The binder covers a patch of short helices, loops and a strand on a DUF2442 domain-containing protein from Pseudomonadota, a surface that mixes charged, polar and hydrophobic side chains. Every structure and every effect on binding described here is predicted by computation, not measured.

Target sequence: MIKLKSTESKDGYRLLLHFSDNTCGTYDFTPFIEAATEMTTPLSDPPFFSRYFIELGALAWPNGFDLSAESLHRRLQESGGLRNNAEAA

Starting antibody Fv: VH: QVQLVQSGAEVKKPGASVKVSCKASGYNFLSSYIHWVRQAPGQGLEWMGRILIGLDKAKYAPRLQDRVTMTRDTSTSTVYMELSSLRSEDTAVYYCARFFIEKGISFSVWGQGTTVTVSS VL: DVVMTQSPLSLPVTLGQPASISCKSSQSIVNEDGLNTLNWFQQRPGQSPRRLIYKISKRDSGVPDRFSGSGSGTDFTLKISRVEAEDVGVYYCMQQGPDSSTFGQGTRLEIK

This is the structural model for those sequences.
């Protein structure tokens, strides 16, 4: 089961994600925000976006929006953005 | 208290444009979005589009996208919907609306509606 | 372009009896990440619309528990377990997606 180990803020709505299988990738959350749902719209506020945290290995925000590490890992893999941590160093 | 207050009724001729305002209060305007929905007399609801305030990005119903523009003014917390090349079938009540979930509470908030009449 | 089809369009109901409204979409509504969903609205005579149900089955705050939503894929249902006089009005389903949203034609609920 893939879990999120750590996250780092990048510019805009991008976060560098480190996974339990020693892979990583930078994910751009702009498409979630542009979908303009009740749960994703608050992320458009940069101070609120920066309040992300890891809960039980998932990425979460204080309003209850969350994304599983497996979903994020799969999306990065499908886009070609998933790398091994040793290779990214 | 969350409110959406719309501009007053308008009478227009075919071929003109109309710009309806929707002033928001009682919440964080920049972290929100606004839908525009219209209703012709005796008819159902028609979604026109929505604007994501923080990114100043709008999406429009395909049938209207060549004629509708949604903008916002963050200094006055106001959203605008402009419909050009008006036709008689554009006669309707126009609503702005926000849907949201906050602190375990969820609501829809609707403006009072703006009647636009297009007549020759 | 997603088309939402409601049935029935007119629904006379006896007070205290259940009511059921169907909504069918022309495309499957996949609600995995909350990017596409199905809402229900009520419009009482002479009033602005009001949301009742969001995300297929979740009631908005203050909506009585006699209202319930269900469904998946292309088939969705709004149920009122016991109709009250205040429930008179028109009910709309709405699919909400990242690029566009679409209302059904509406179902007029009346007390017979």
């Amino acid at each position: 089961m893939i879990k999120l180990k750590s996250t780092e803020s990048k510019d805009g709505y991008r976060l560098l994600l480190h996974f339990s299988d020693n892979t990583c990738g930078t994910y751009d959350f702009t498409p979630f925000i542009e979908a303009a749902t009740e749960m994703t719209t608050p992320l458009s506020d940069p101070p609120f976006f920066s309040r992300y945290f890891i809960e039980l290995g998932a990425l979460a925000w204080p309003n209850g929006f969350d994304l599983s590490a497996e979903s994020l890992h799969r999306r990065l893999q499908e886009s070609g953005g998933l790398r091994n941590n040793a290779e990214a160093a | 208290q969350v409110q959406l207050v719309q501009s007053g009724a308008e009478v227009k001729k075919p071929g003109a444009s109309v710009k309806v305002s929707c002033k928001a209060s009682g919440y964080n305007f920049l972290s929100s979005y606004i839908h525009w929905v219209r209703q012709a007399p005796g008819q159902g609801l028609e979604w026109m589009g929505r604007i994501l305030i923080g990114l100043d990005k709008a999406k429009y119903a395909p049938r209207l996208q060549d004629r509708v523009t949604m903008t916002r003014d963050t200094s006055t917390s106001t959203v605008y919907m402009e419909l050009s090349s008006l036709r008689s079938e554009d006669t309707a009540v126009y609503y702005c609306a926000r849907f949201f979930i906050e602190k375990g509470i969820s609501f829809s908030v609707w403006g009072q509606g703006t009647t636009v009449t297009v007549s020759s | 372009d997603v088309v939402m089809t409601q049935s029935p369009l007119s629904l006379p109901v006896t007070l205290g009896q259940p009511a059921s409204i169907s909504c069918k979409s022309s495309q499957s509504i996949v609600n995995e990440d909350g990017l596409n969903t199905l809402n229900w609205f009520q419009q009482r005579p002479g009033q602005s619309p009001r949301r009742l149900i969001y995300k297929i089955s979740k009631r908005d705050s203050g909506v009585p528990d006699r209202f319930s939503g269900s469904g998946s894929g292309t088939d969705f249902t709004l149920k009122i377990s016991r109709v009250e006089a205040e429930d008179v009005g028109v009910y709309y389903c709405m699919q909400q997606g990242p690029d566009s949203s679409t209302f059904g034609q509406g179902t007029r609920l009346e007390i017979k």

Binder residues are marked HC (heavy chain) or LC (light chain), and unmarked residues belong to the target. Numbering runs sequentially along each chain.

## Round 1

Q: The starting design has no reliable placement on the target, so its contacts are unknown. What does the CDR-H1 swap HC Y33A do?

A: It comes out ahead in the prediction and is kept. The alanine just grazes T41. Removing the bulky ring may let the antibody settle against the target.

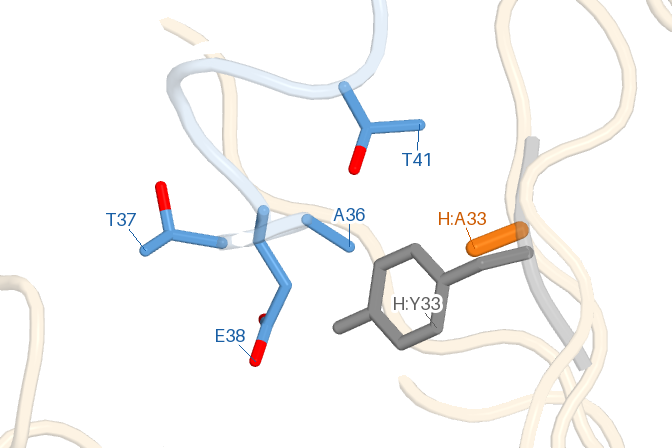
HC Y33A near A36, T37, E38 and T41, with the old side chain gray, the new one orange and target residues blue. Throughout, dashed lines are the polar contacts of just the one model drawn; some don't hold up in repeat predictions, and the text doesn't count them.

## Round 2

Q: HC G54 in CDR-H2 brushes S44. How does HC G54H compare with the best design so far?

A: The two come out level, so glycine stays. Histidine rests against S44 and P46, but HC N28 loses its hydrogen bond to D45 and HC L55 leaves I33. Gains and losses may cancel.

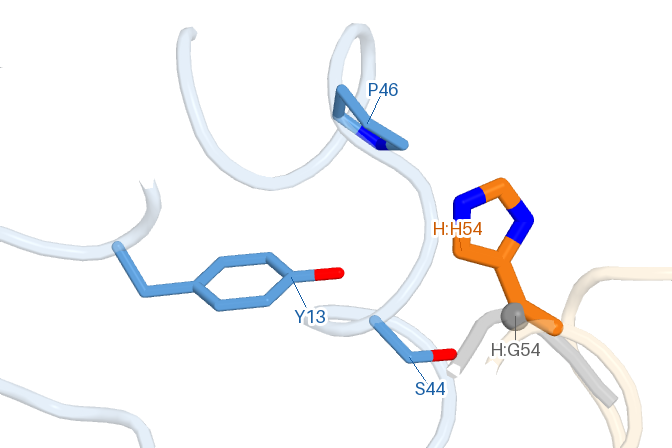
HC G54H with Y13, S44 and P46.

## Round 3

Q: HC L52 in CDR-H2 lies against I33, T41 and S44, and LC P98 in CDR-L3 against A35. What follows from HC L52V/LC P98V?

A: The prediction hardly moves, and neither swap is kept. HC V52 touches A36 instead, LC V98 still meets A35, and HC L55 picks up E34. The rearranged packing seems comparable to the old.

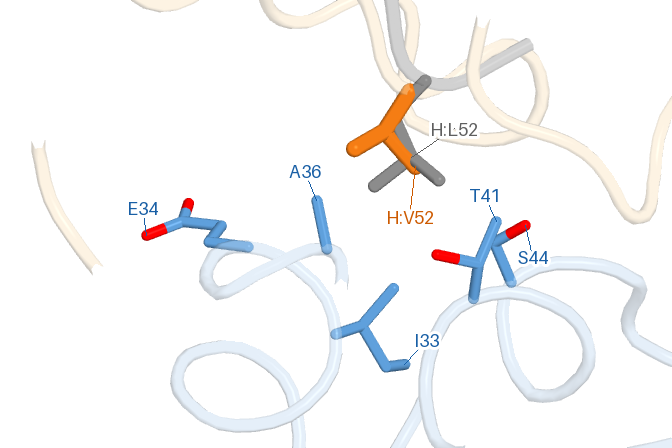
HC L52V with I33, E34, A36, T41 and S44.

## Round 4

Q: HC N28 in CDR-H1 hydrogen-bonds to D45. What happens when HC N28Q lengthens it by one carbon?

A: The variant falls behind in the prediction and is dropped. Glutamine finds no lasting partner, HC L55 leaves I33, and LC D33 loses a salt bridge to R75. The longer amide may disturb the fit beyond its own site.

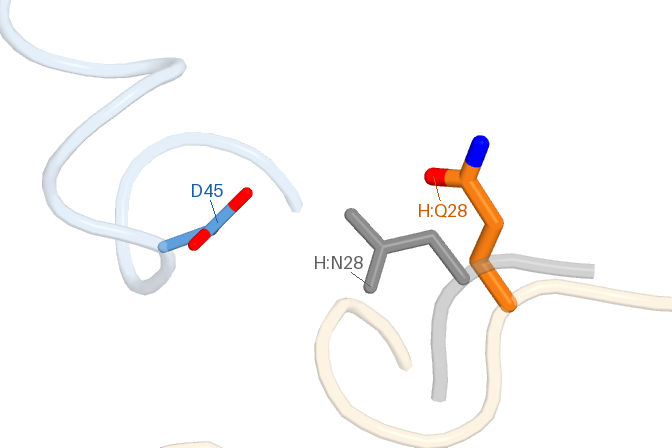
HC N28Q with D45.

## Round 5

Q: HC E102 in CDR-H3 leans on N63, while LC Q96 in CDR-L3 skims A36, T37 and E38. How does HC E102H/LC Q96M fare?

A: It is roughly a tie, and the pair is set aside. Histidine keeps the N63 contact, while methionine holds nothing steadily. HC L55 loses I33 and HC K103 loses G64, suggesting that these contacts count for little.

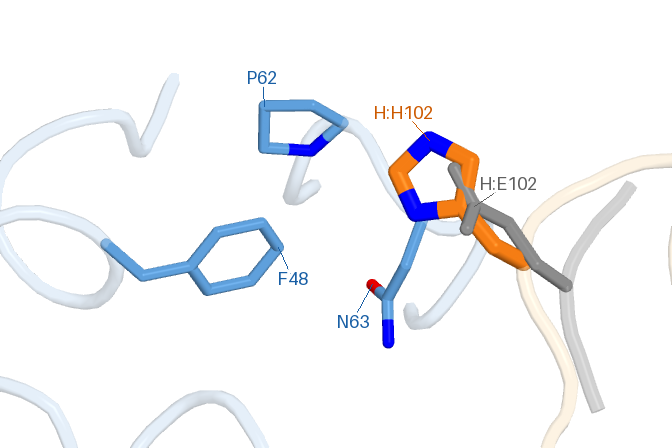
HC E102H with F48, P62 and N63.

## Round 6

Q: HC G54 still only brushes S44. What is the effect of HC G54R?

A: The prediction puts it ahead, and it is carried forward. Arginine hydrogen-bonds to the S44 backbone, lies along S44 and D45, and forms a salt bridge with D45. These polar bonds, which histidine does not make, probably outweigh the contacts lost between HC N28 and D45, HC S31 and P42, and HC L55 and I33.

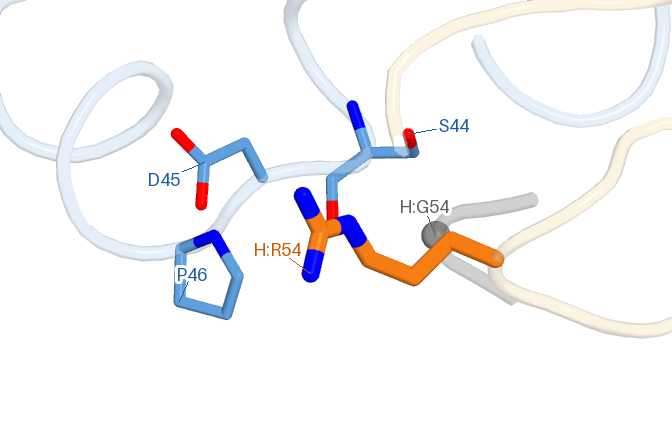
HC G54R with S44, D45 and P46.

## Round 7

Q: HC S108 in CDR-H3 has no regular contact with the target. What does HC S108D change?

A: The design comes out far behind in the prediction, so serine stays. The antibody no longer has a reliable placement. Contacts do not explain this, though the added charge might upset the loop's shape.

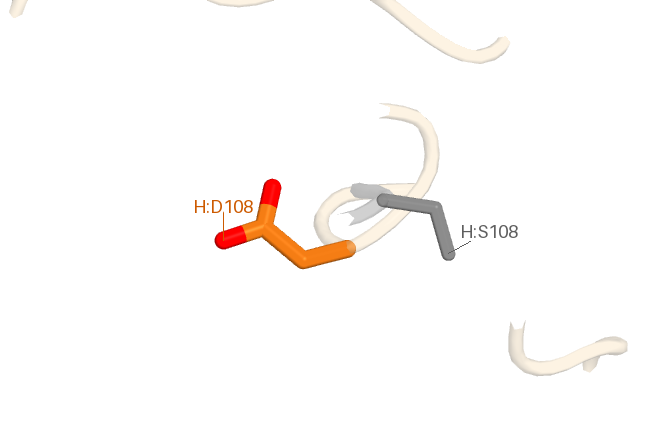
HC S108D laid onto the earlier design's pose, with no target residue close enough to draw.

## Round 8

Q: HC I101 in CDR-H3 sits against E38 and M39. Where does HC I101K land?

A: It lands behind the best design so far and is discarded. Lysine keeps M39 but loses E38, forming no salt bridge despite the opposite charge. A long, positive side chain may fit poorly here.

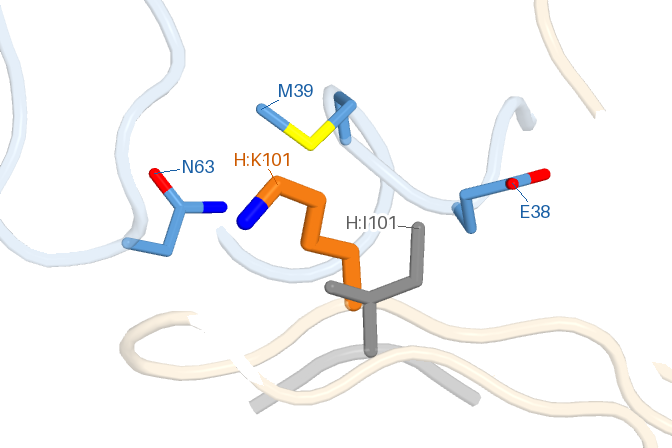
HC I101K with E38, M39 and N63.

## Round 9

Q: LC G34 in CDR-L1 lightly touches T37. What comes of LC G34T?

A: Predicted binding is about the same, and glycine remains. Threonine only grazes T37 and F65, probably too lightly to matter.

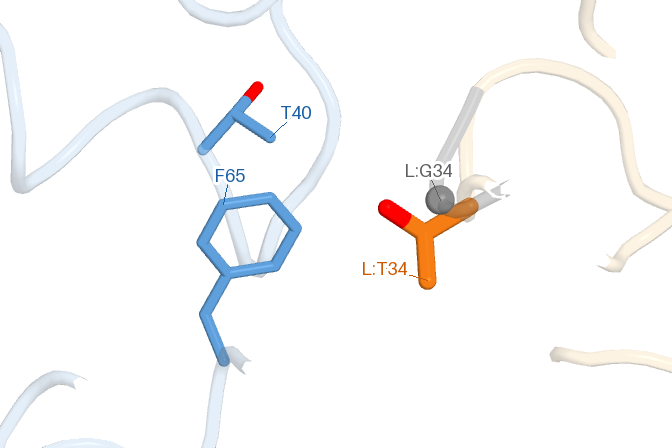
LC G34T with T40 and F65.

## Round 10

Q: HC L55 in CDR-H2 rests on Y13. How does the design respond to HC L55D?

A: It drops far behind in the prediction, and leucine is retained. The antibody shifts: aspartate hydrogen-bonds to T41, HC A33 and HC H35 meet E38, HC R50 loses E34 and A36, and HC L52 loses I33. A charged group is likely a poor substitute for leucine against an aromatic ring.

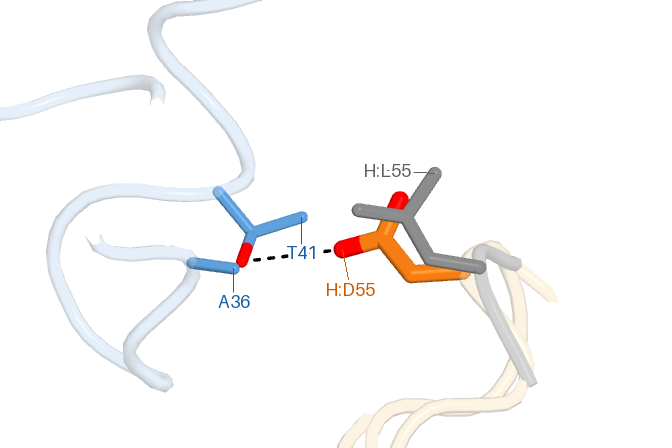
HC L55D with A36 and T41, the old binder laid onto the new pose.

## Round 11

Q: LC D33 in CDR-L1 makes only glancing contact with F32, L67 and R75, as LC Q96 does with T37 and E38. What does LC D33E/Q96E do?

A: The pair comes out ahead in the prediction, and both are kept. LC E33 lies against L67, hydrogen-bonds to S71 and forms a salt bridge with R75. LC E96 meets T37 and hydrogen-bonds to the E38 backbone, despite the like charge nearby.

Elsewhere, the HC F100 backbone bonds to E38, HC L52 gains S44, and HC R50 trades the backbone of E34 for that of A36. The richer polar network probably helps, but neither swap can be credited alone.

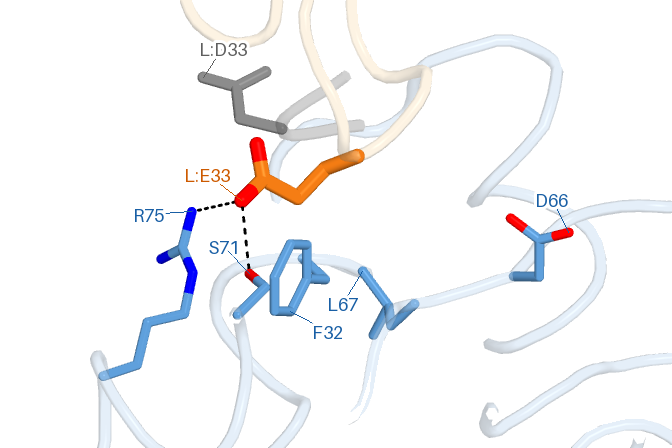
LC D33E with F32, D66, L67, S71 and R75.

## Round 12

Q: LC D99 in CDR-L3 has no consistent partner on the target. How does LC D99T compare?

A: It runs level with the best design so far and is not adopted. Threonine finds no partner either, so this charge seems unimportant to the interface.

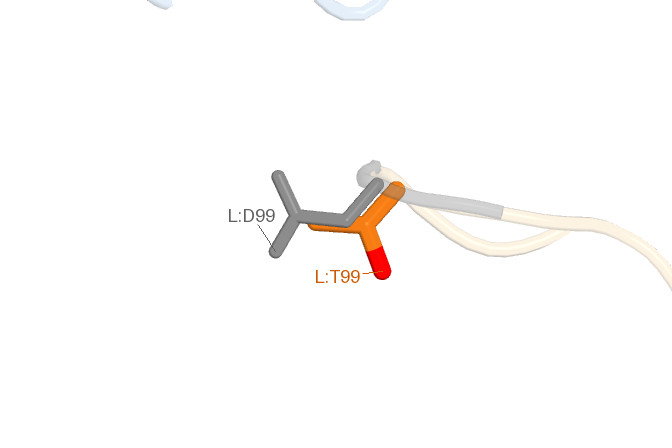
LC D99T, with no target residue close enough to draw.

## Round 13

Q: HC I101 now presses against E38 and hydrogen-bonds to it through its own backbone. What happens with HC I101E?

A: Little changes in the prediction, and isoleucine stays. Glutamate only skims E38, and HC F100 loses its bond to that residue too. Since these losses are tolerated, lysine's earlier setback may owe more to its charge than to lost packing, although the surrounding design differs.

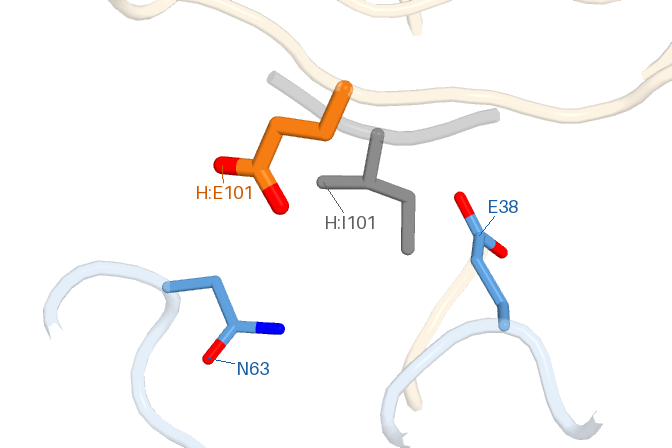
HC I101E with E38 and N63.

## Round 14

Q: LC D60 in CDR-L2 makes no lasting target contact. What is the result of LC D60A?

A: This variant moves ahead in the prediction and becomes the best design so far. Alanine makes no lasting contact either, so contacts offer no explanation. One possibility is that shedding a negative charge suits a target patch with several acidic residues.

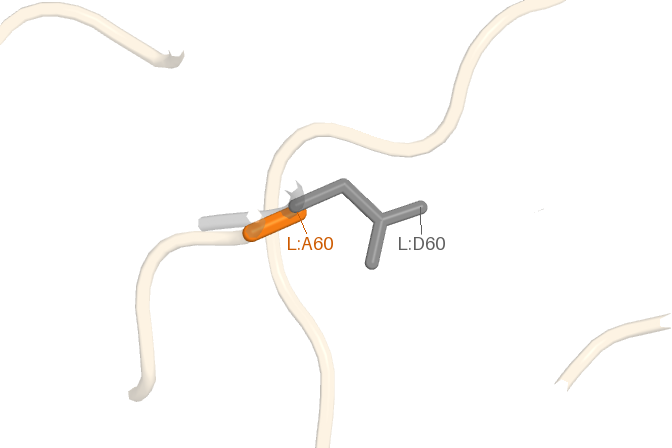
LC D60A, with no target residue close enough to draw.

## Round 15

Q: HC S31 in CDR-H1 grazes T41 and D45. LC E33 contacts L67 and S71 and now forms salt bridges with both R74 and R75. How does HC S31A/LC E33D fare?

A: It comes out about even, and neither swap is kept. Alanine brushes T41, S44 and D45. Aspartate keeps L67, S71 and R75 but misses R74, suggesting that either acid can serve, though the paired swap could mask a difference.

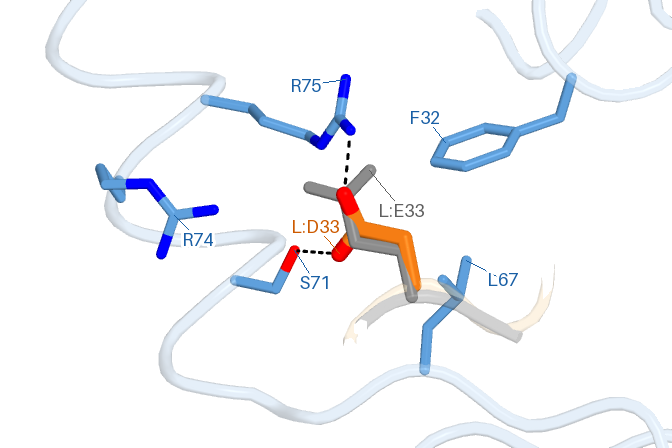
LC E33D with F32, L67, S71, R74 and R75.

## Round 16

Q: HC R54 lies against S44 and P46, bonds to the S44 backbone and pairs with D45. What does HC R54G do?

A: The prediction leaves it far behind, so arginine stays. Glycine holds no steady contact, HC L52 loses S44, and LC E33 loses R74. HC R50 switches from the A36 backbone to that of E34, HC K57 pairs with E34, and HC I101 gains M39. These gains apparently cannot replace arginine's hold.

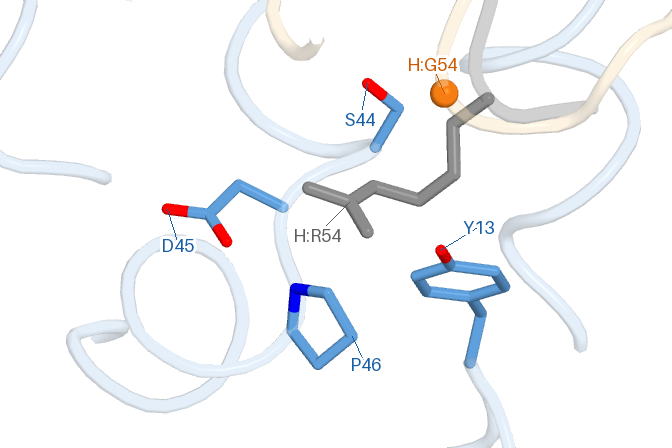
HC R54G with Y13, S44, D45 and P46.

## The resulting design

The overall best carries HC Y33A/G54R and LC D33E/D60A/Q96E. It comes out far ahead of the start in the prediction, with a confidently modelled interface.

Final sequence: VH: QVQLVQSGAEVKKPGASVKVSCKASGYNFLSSAIHWVRQAPGQGLEWMGRILIRLDKAKYAPRLQDRVTMTRDTSTSTVYMELSSLRSEDTAVYYCARFFIEKGISFSVWGQGTTVTVSS VL: DVVMTQSPLSLPVTLGQPASISCKSSQSIVNEEGLNTLNWFQQRPGQSPRRLIYKISKRASGVPDRFSGSGSGTDFTLKISRVEAEDVGVYYCMQEGPDSSTFGQGTRLEIK

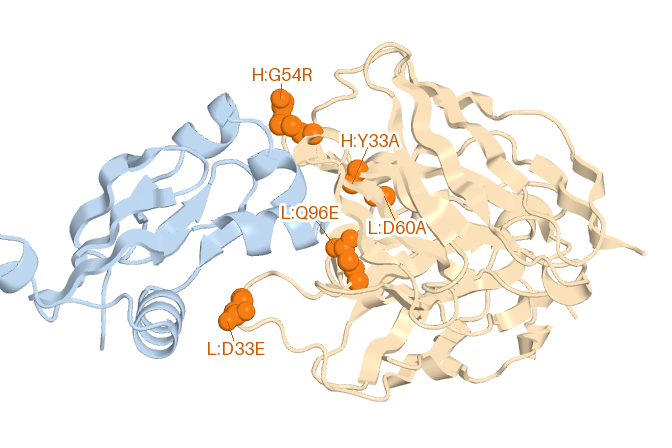
The final complex, with the target pale blue, the binder pale orange and side chains that differ from the start as orange spheres.

## What this target wants

The predictions favor arginine at HC 54 to engage S44 and D45, hydrophobic leucine at HC 55 against Y13, and small alanine over tyrosine at HC 33. They also favor two acids, introduced together: LC 33 facing S71 and R75, and LC 96 reaching the E38 backbone. Away from the contacts, alanine is preferred to aspartate at LC 60.

In the rest of the modelled interface, HC R50 bonds to the backbone of A35 and A36, HC L52 and LC L35 supply hydrophobic packing, and HC K57 rests on E34. HC F100, HC I101 and a salt bridge from framework residue LC R51 converge on E38.

The predictions argue most strongly against aspartate at HC 55 or HC 108 and glycine at HC 54, and also against lysine at HC 101 and glutamine at HC 28.